Interviewer: The target is a lanthionine synthetase LanC family protein from Streptomyces phaeochromogenes, possibly just one domain of it: MITGAPDDAETLAVGALEWLLKAARDVDDGLTWPNTLADDEFNPTLYNGTSGVLPALLDAWRYFADDRYADAALRGARSVADALDDWEDSGLYTGVAGMAVALQGVHRVLGDTAAGASAERALDVLRSRYDGAGWND

The starting design is a 76-residue minibinder: MTKEEFKGMTAEELIDEAAEIVAEVKSNGSPTEEDLEEFFKQFEDIWDVLKEHGLSIPLIAMFISNMLPLLRLLKK

A model of the two together, with the target as the first chain:
């Protein structure tokens, strides 16, 4: 039961963030989040996976100034970037466009140049798909 | 809205409702402490319902992102 609204609301937020961090899965160079806890496959996309989690971690870092959230966001950005070349969907919610948005957010908020470079690489992937398998003359 | 009304909603509808709550707070230039407490009560009720319906992790993250700006207002 929540009483004393500001303390209780902050406790709710911290509990939800701890749950979110616990749901993360370690991979070689980063963190991933699945769509649900029952899912064994990681998903890099905005709607179903890691790219959707990154904005919340950035907001949490801004609010709490706790580097755990920034570190998780950076590590999540690495796993999203690693998936760019092989992810076939190009759309916003389930594809590379949404992954690019998340990477740009990490770059903008944390100043991470690797995330910025990855967002540009995502745009290059999207451009290469515009006319099929390559650039047209 | 009541907790019983939330129980009849999908997870996506509940997240949309949370976003509408934030939009109302932002459009209100000077929400009172009581306004914010009521908005947070609705967030608490939405969270309780969301936990029962098997949530996607990105949707939970979106719920958290909607809640944090309101915490900042409560501390002022």
């Amino acid at each position: 039961m929540i009483t004393g609204a500001p303390d209780d609301a902050e406790t709710l937020a911290v509990g939800a963030l701890e749950w979110l961090l616990k749901a993360a899965r370690d991979v070689d160079d980063g963190l991933t989040w699945p769509n649900t806890l029952a899912d064994d496959e990681f998903n890099p996309t905005l709607y179903n996976g890691t790219s959707g989690v990154l904005p919340a971690l950035l907001d949490a870092w801004r609010y709490f100034a706790d580097d755990r959230y920034a570190d998780a966001a950076l590590r999540g950005a690495r796993s999203v970037a690693d998936a760019l070349d092989d992810w076939e969907d190009s759309g916003l919610y389930t594809g590379v466009a949404g992954m690019a948005v998340a990477l740009q957010g990490v770059h903008r908020v944390l100043g991470d140049t690797a995330a910025g470079a990855s967002a540009e690489r995502a745009l290059d992937v999207l451009r290469s798909r515009y006319d099929g398998a390559g650039w047209n003359d | 809205m009541t907790k019983e009304e939330f129980k009849g909603m999908t997870a996506e509808e509940l997240i949309d409702e949370a976003a509408e709550i934030v939009a109302e707070v932002k459009s209100n230039g000077s929400p009172t402490e009581e306004d914010l407490e009521e908005f947070f009560k609705q967030f608490e009720d939405i969270w309780d319902v969301l936990k029962e319906h098997g949530l996607s992790i990105p949707l939970i993250a979106m719920f958290i992102s909607n809640m944090l700006p309101l915490l900042r207002l409560l501390k002022k």

Where do they meet?

Designer: Mostly along the binder's fourth helix. Its Ile57 and Pro58 sit against target loops, near Trp33, Asn35 and Tyr47. Binder Ile60, Ala61, Ile64, Met67, Leu68 and Leu71 then cover a largely nonpolar face of the target's helices, and Lys75 pairs with target Glu10. The binder's third helix adds Glu37, Phe40 and Trp47. All the structures and binding effects we discuss are computed predictions, not measurements.

Interviewer: The first round is Glu12Ser. What does it do to the binder's affinity?

Designer: Nothing meaningful; predicted affinity holds steady. Glu12, on the binder's second helix, only grazes target Tyr47, and serine finds no lasting partner, so there seems little to lose. The starting design remains the parent sequence, which changes only when a round improves on it.

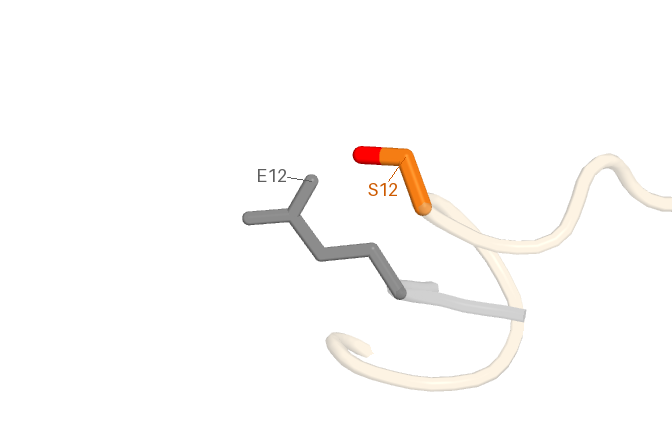
Glu12Ser, with the old binder laid onto the new pose, the old side chain gray and the new one orange; target residues, blue in close-ups, are too distant to appear. These views use one predicted model apiece and draw its polar contacts as dashes; the text follows the consensus of the predictions, so the two can differ.

Interviewer: I'm deciding whether to order Leu71His. Does it bind better or worse than the parent sequence?

Designer: Neither, it's predicted to be about the same. Leucine rests against target Ala9, Glu10 and Tyr63, while histidine trades Tyr63 for Pro6. Elsewhere, binder Glu44 and Pro58 gain contacts and Glu37 loses one. These exchanges may cancel out, and Leu71 stays.

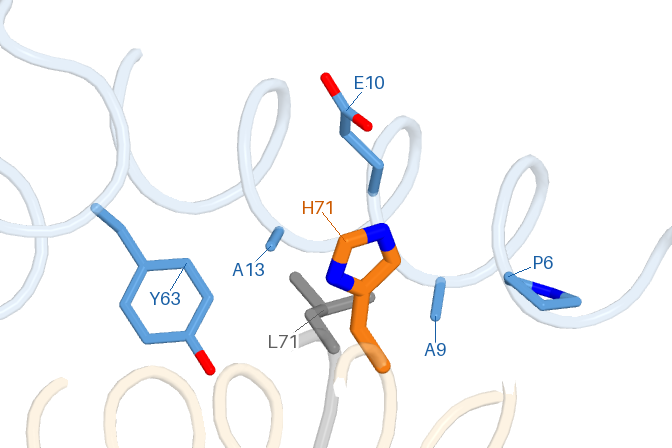
Leu71His with target Pro6, Ala9, Glu10, Ala13 and Tyr63.

Interviewer: Categorise Glu12Tyr with Ala61Gln: affinity-enhancing, affinity-reducing or affinity-neutral.

Designer: Affinity-neutral in the prediction. Binder Tyr12 makes no stable contact. Ala61 sits against target Leu20 and Val53, whereas the longer glutamine meets Gly52. Nearby binder residues gain contacts with target Trp19 and Leu20 but lose some with the loops, suggesting a shift without net benefit. Neither mutation is kept.

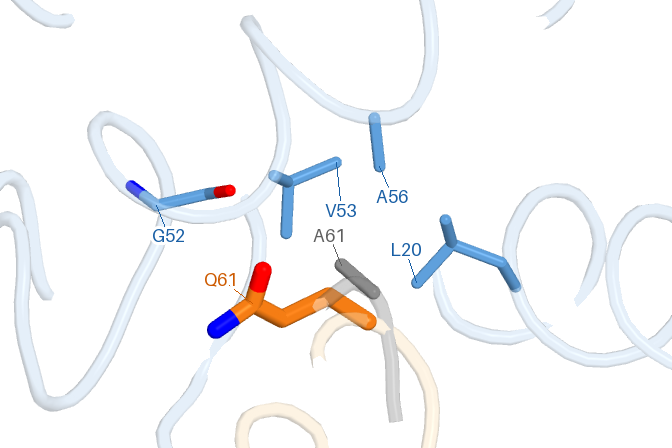
Ala61Gln with target Leu20, Gly52, Val53 and Ala56.

Interviewer: Could Ser56His cost the binder some of its grip?

Designer: No, the modelled grip stays as before. Ser56, in the loop before the binder's fourth helix, brushes target Asn35 and Thr36. Histidine forms a hydrogen bond to Asn35, but such a bond may do little more than replace one with water. Serine stays.

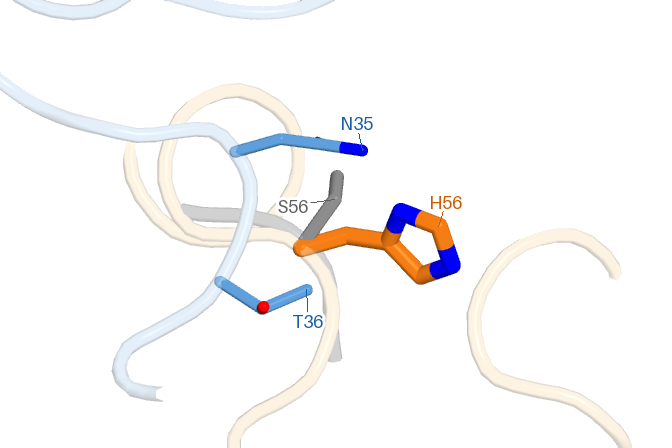
Ser56His beside target Asn35 and Thr36.

Interviewer: Would Ile57Trp with Met67Arg make the binder better?

Designer: Probably not; it looks worse in the prediction. Ile57 nestles among target Trp19, Ala23 and the loop from Trp33 to Leu37, and Met67 covers target Leu12 and Ala13. The variant can't be placed reliably, so its contacts are unknown. Tryptophan may crowd the loop, or arginine's charge may suit the nonpolar patch poorly. Both are dropped.

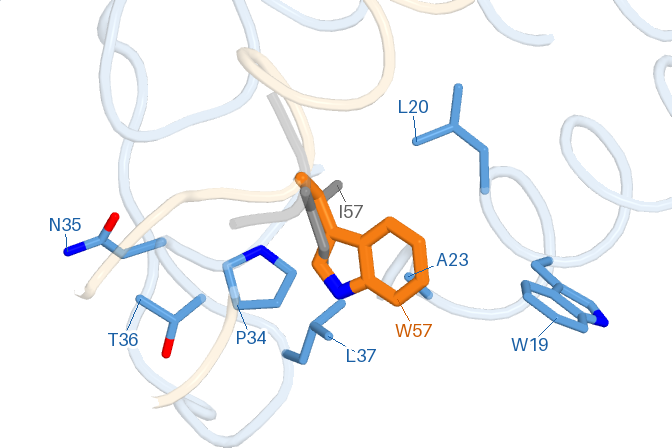
Ile57Trp with target Trp19, Leu20, Ala23 and Pro34 through Leu37.

Interviewer: What does Leu71Gln do to affinity?

Designer: It leaves the computed affinity about where it is. Glutamine meets the same target residues as leucine: Ala9, Glu10 and Tyr63. That partly polar patch apparently accepts an amide, but the parent sequence is unchanged.

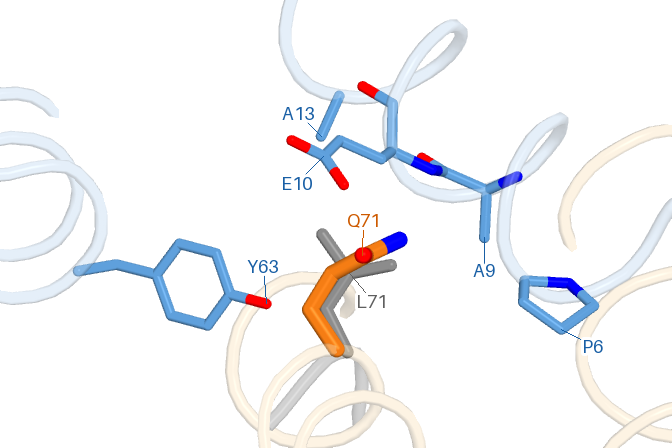
Leu71Gln with target Pro6, Ala9, Glu10, Ala13 and Tyr63.

Interviewer: Suppose I order Ile60Tyr with Ala61Val. Does that bind better or worse?

Designer: Worse; predicted binding drops. In the parent sequence, Ile60 leans on target Trp19 and Ala61 on target Leu20 and Val53. No trustworthy arrangement emerges for the variant. Glutamine is tolerated at binder position 61, so size alone there is a weak explanation. Valine's branching or the tyrosine ring might fit badly, but this round can't separate them. Neither is kept.

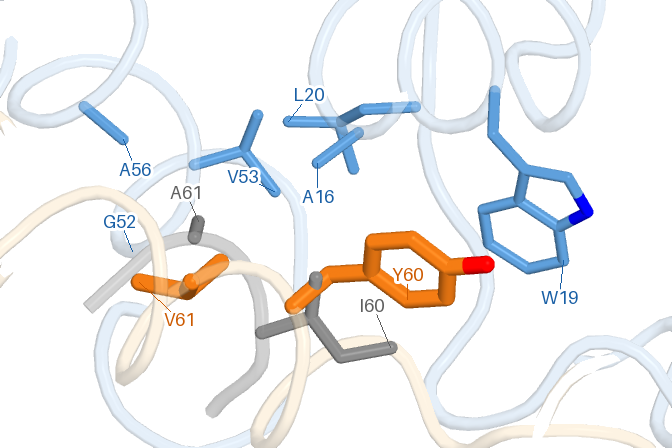
Ile60Tyr and Ala61Val with target Ala16, Trp19, Leu20, Gly52, Val53 and Ala56.

Interviewer: How would you categorise the effect of Ile57Pro on affinity?

Designer: Affinity-enhancing, by a large predicted margin. Proline keeps target Trp19, Trp33 and Pro34 but gives up isoleucine's other contacts, including a backbone hydrogen bond with Asn35. Binder Ser56 now bonds to that residue's backbone instead, and binder Leu55 reaches target Trp19. Proline restricts the backbone and often suits the start of a helix, so it may hold this corner in a shape that fits. This becomes the parent sequence.

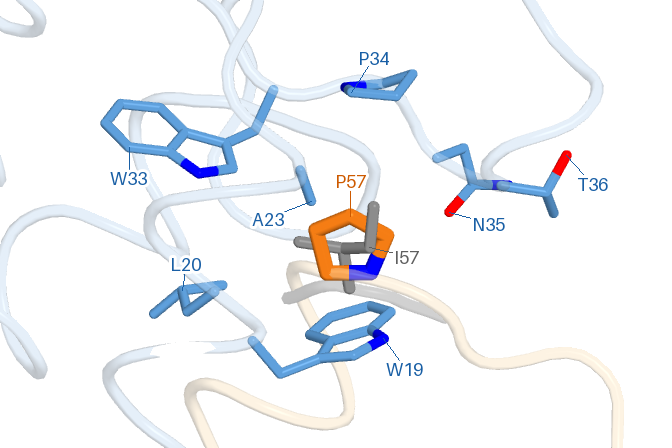
Ile57Pro with target Trp19, Leu20, Ala23 and Trp33 through Thr36.

Interviewer: Could Phe63Leu with Ser65His cost some grip?

Designer: Yes, the predicted grip loosens greatly. Binder Phe63 skims target Ala16, and leucine holds no regular contact. Ser65, hydrogen-bonded to target Asp59 in the starting design, now only brushes that area; histidine bonds to Asp59 and rests on target Pro55. Those contacts don't explain the loss, and neither mutation can be blamed alone. Both are discarded.

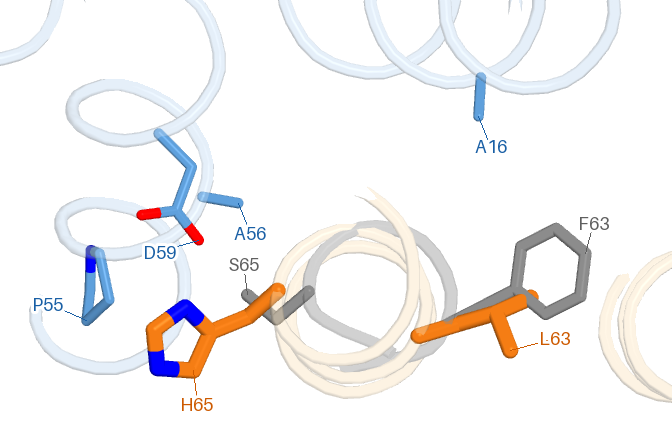
Phe63Leu and Ser65His with target Ala16, Pro55, Ala56 and Asp59.

Interviewer: Would Leu74His make the binder better?

Designer: Probably not; the prediction looks unchanged. Near the binder's end, leucine lightly touches target Pro6 and Ala9. Histidine settles against Pro6, while binder Trp47 loses target Trp19 and binder Ile64 loses target Leu20. Gain and loss may balance, and Leu74 stays.

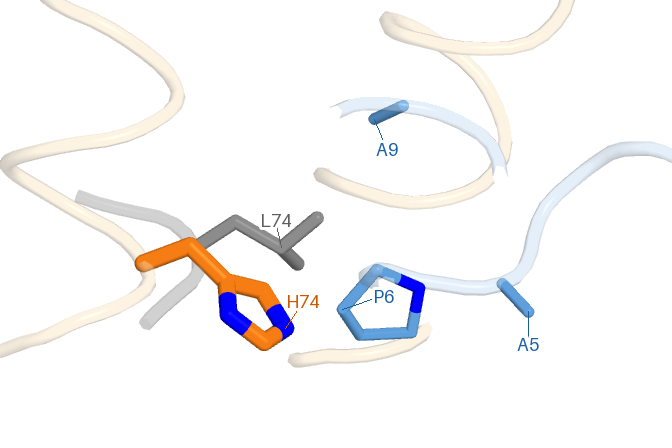
Leu74His beside target Ala5, Pro6 and Ala9.

Interviewer: What do Leu68Phe and Leu71Arg together do to affinity?

Designer: They lower predicted affinity sharply. Leu68 lies against target Asp59 and Ala60, and Leu71 against target Ala9, Glu10 and Tyr63. The variant's placement is too uncertain to read contacts from. A rigid ring might not fit so near the target helix, or arginine might disturb the neighbouring patch. Neither goes forward.

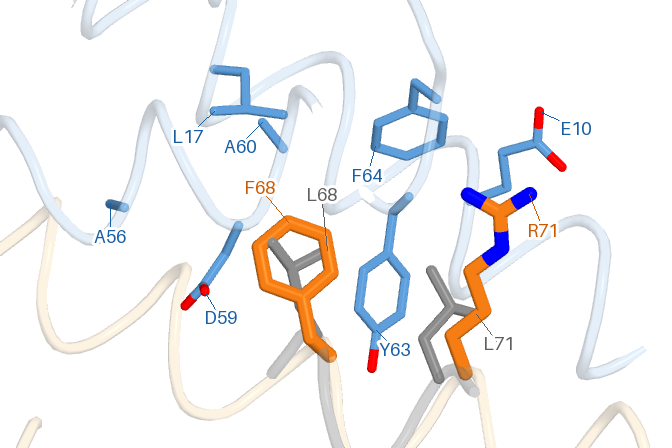
Leu68Phe and Leu71Arg with target Glu10, Leu17, Ala56, Asp59, Ala60, Tyr63 and Phe64.

Interviewer: I'm weighing an order for Ser65Arg with Lys75Arg. Better or worse than the parent sequence?

Designer: Better; predicted binding improves. Where serine hardly reaches, Arg65 lies across target Pro55 and Ala56 and forms a salt bridge with Asp59. Arg75 keeps lysine's bridge to target Glu10, adds one to Asp7, and exchanges target Tyr63 for Pro6. Long, positive side chains plausibly suit these acidic spots, though either mutation could supply the gain. Both enter the parent sequence.

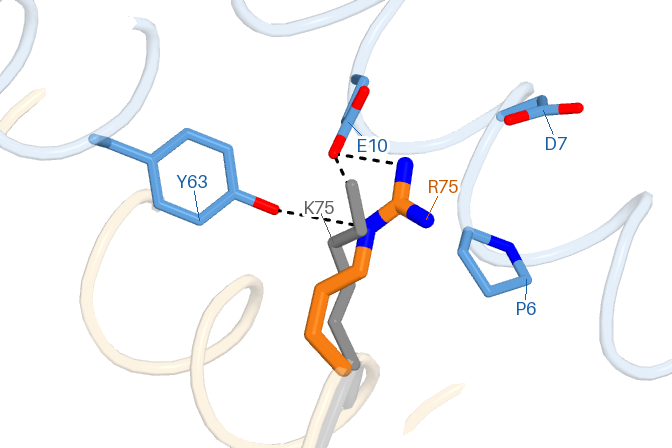
Lys75Arg with target Pro6, Asp7, Glu10 and Tyr63.

Interviewer: Categorise the binder's Phe63Tyr: enhancing, reducing or neutral?

Designer: Affinity-enhancing, as modelled. In this parent sequence the phenylalanine has no persistent target contact. Tyrosine sits against target Ala16, and binder Leu74 gains contact with target Pro6. No hydrogen bond to the target appears for the added hydroxyl, so the benefit may come from better seating of the helix. The mutation is carried forward.

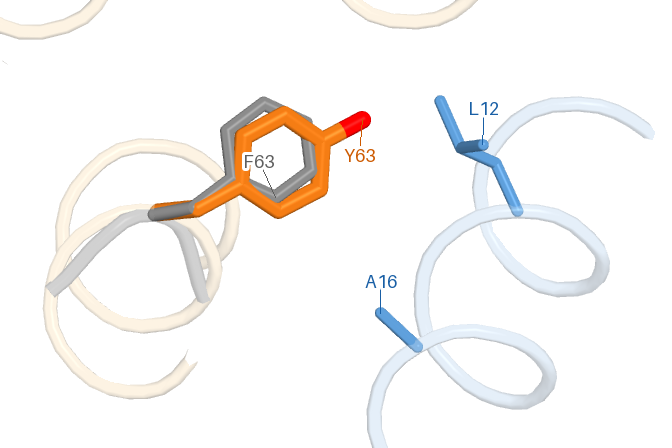
Binder Phe63Tyr beside target Leu12 and Ala16.

Interviewer: Could Phe40Tyr cost the binder some grip?

Designer: Yes, the grip is expected to loosen. Phe40, on the binder's third helix, rests on target Ala9. Tyrosine also reaches target Asp8 and Leu12, but binder Leu74 loses target Pro6. The hydroxyl may be partly buried without a good partner, which could outweigh the wider contact. Phe40 stays.

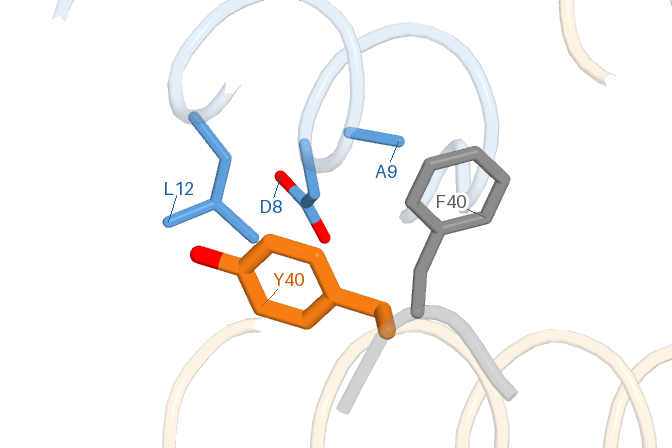
Phe40Tyr beside target Asp8, Ala9 and Leu12.

Interviewer: Would Glu44Ser make it better?

Designer: Probably not; predicted binding looks unchanged. From the binder's third helix, glutamate and serine alike only graze target Leu12, so neither seems to contribute much. The parent sequence stands.

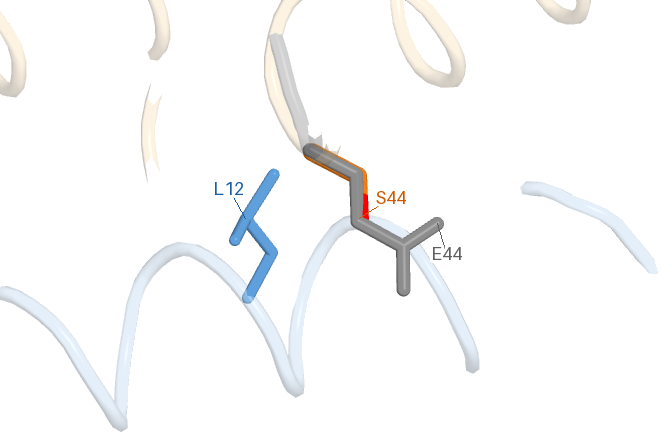
Glu44Ser beside target Leu12.

Interviewer: What does Leu71Ile do to affinity?

Designer: Lowers it, according to the prediction. Isoleucine retains target Ala9, Glu10 and Tyr63. Binder Leu68 even gains target Phe64, and Arg75 recovers contacts with target Pro6 and Asp7 that the current parent sequence lacks. The contacts therefore don't explain the drop. Since histidine and glutamine are tolerated in earlier rounds, I suspect isoleucine's branch next to the backbone, which suits a helix less well. Leucine stays.

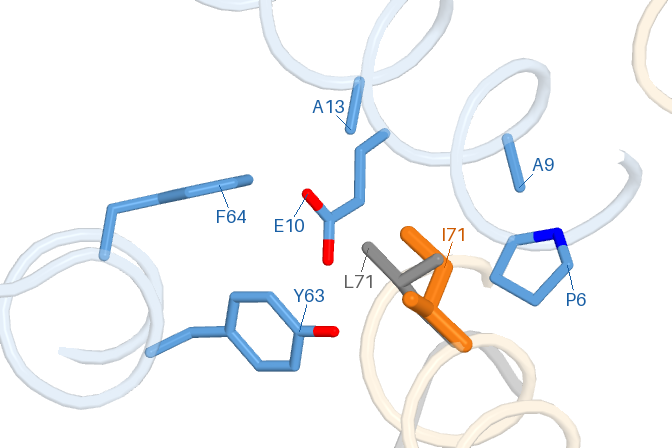
Leu71Ile with target Pro6, Ala9, Glu10, Ala13, Tyr63 and Phe64.

Interviewer: Which design comes out best overall?

Designer: The one with Ile57Pro, Phe63Tyr, Ser65Arg and Lys75Arg. It is predicted to bind far better than the start, with a confidently modelled interface: MTKEEFKGMTAEELIDEAAEIVAEVKSNGSPTEEDLEEFFKQFEDIWDVLKEHGLSPPLIAMYIRNMLPLLRLLRK

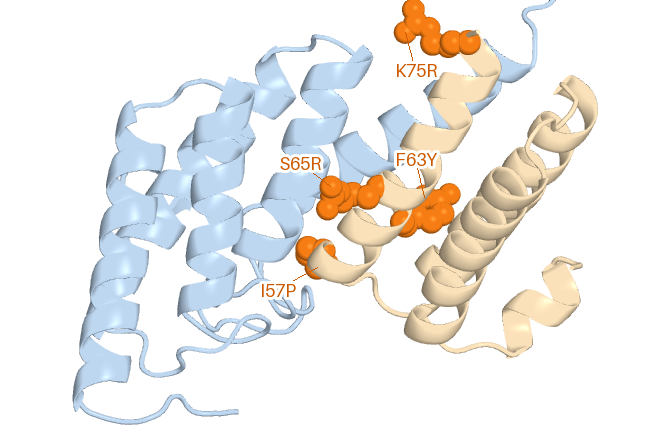
The final complex, with the target pale blue, the binder pale orange and side chains that differ from the start as orange spheres.

Interviewer: So what does this target want from a binder?

Designer: The predictions favor a nonpolar helical face, here binder Ile60, Ala61, Ile64, Met67, Leu68 and Leu71, supported by Phe40 and Trp47. At the start of that helix they strongly favor proline at 57, against target Trp19, Trp33 and Pro34. They also favor tyrosine at binder position 63, beside target Ala16, and arginines at 65 and 75, assessed only as a pair, facing target Asp59 and Glu10.

They argue against tyrosine at binder position 40 and isoleucine at 71, although 71 accepts histidine or glutamine. The pairs that add bulk or charge to the nonpolar face, at 57 and 67, 60 and 61, or 68 and 71, also fare poorly, as does Phe63Leu with Ser65His. The mutations at the binder's peripheral positions 12, 44, 56 and 74 make little difference. Overall, the predictions favor a snug nonpolar core, a constrained helix start by the target's loop, and positive side chains long enough to reach its acidic residues.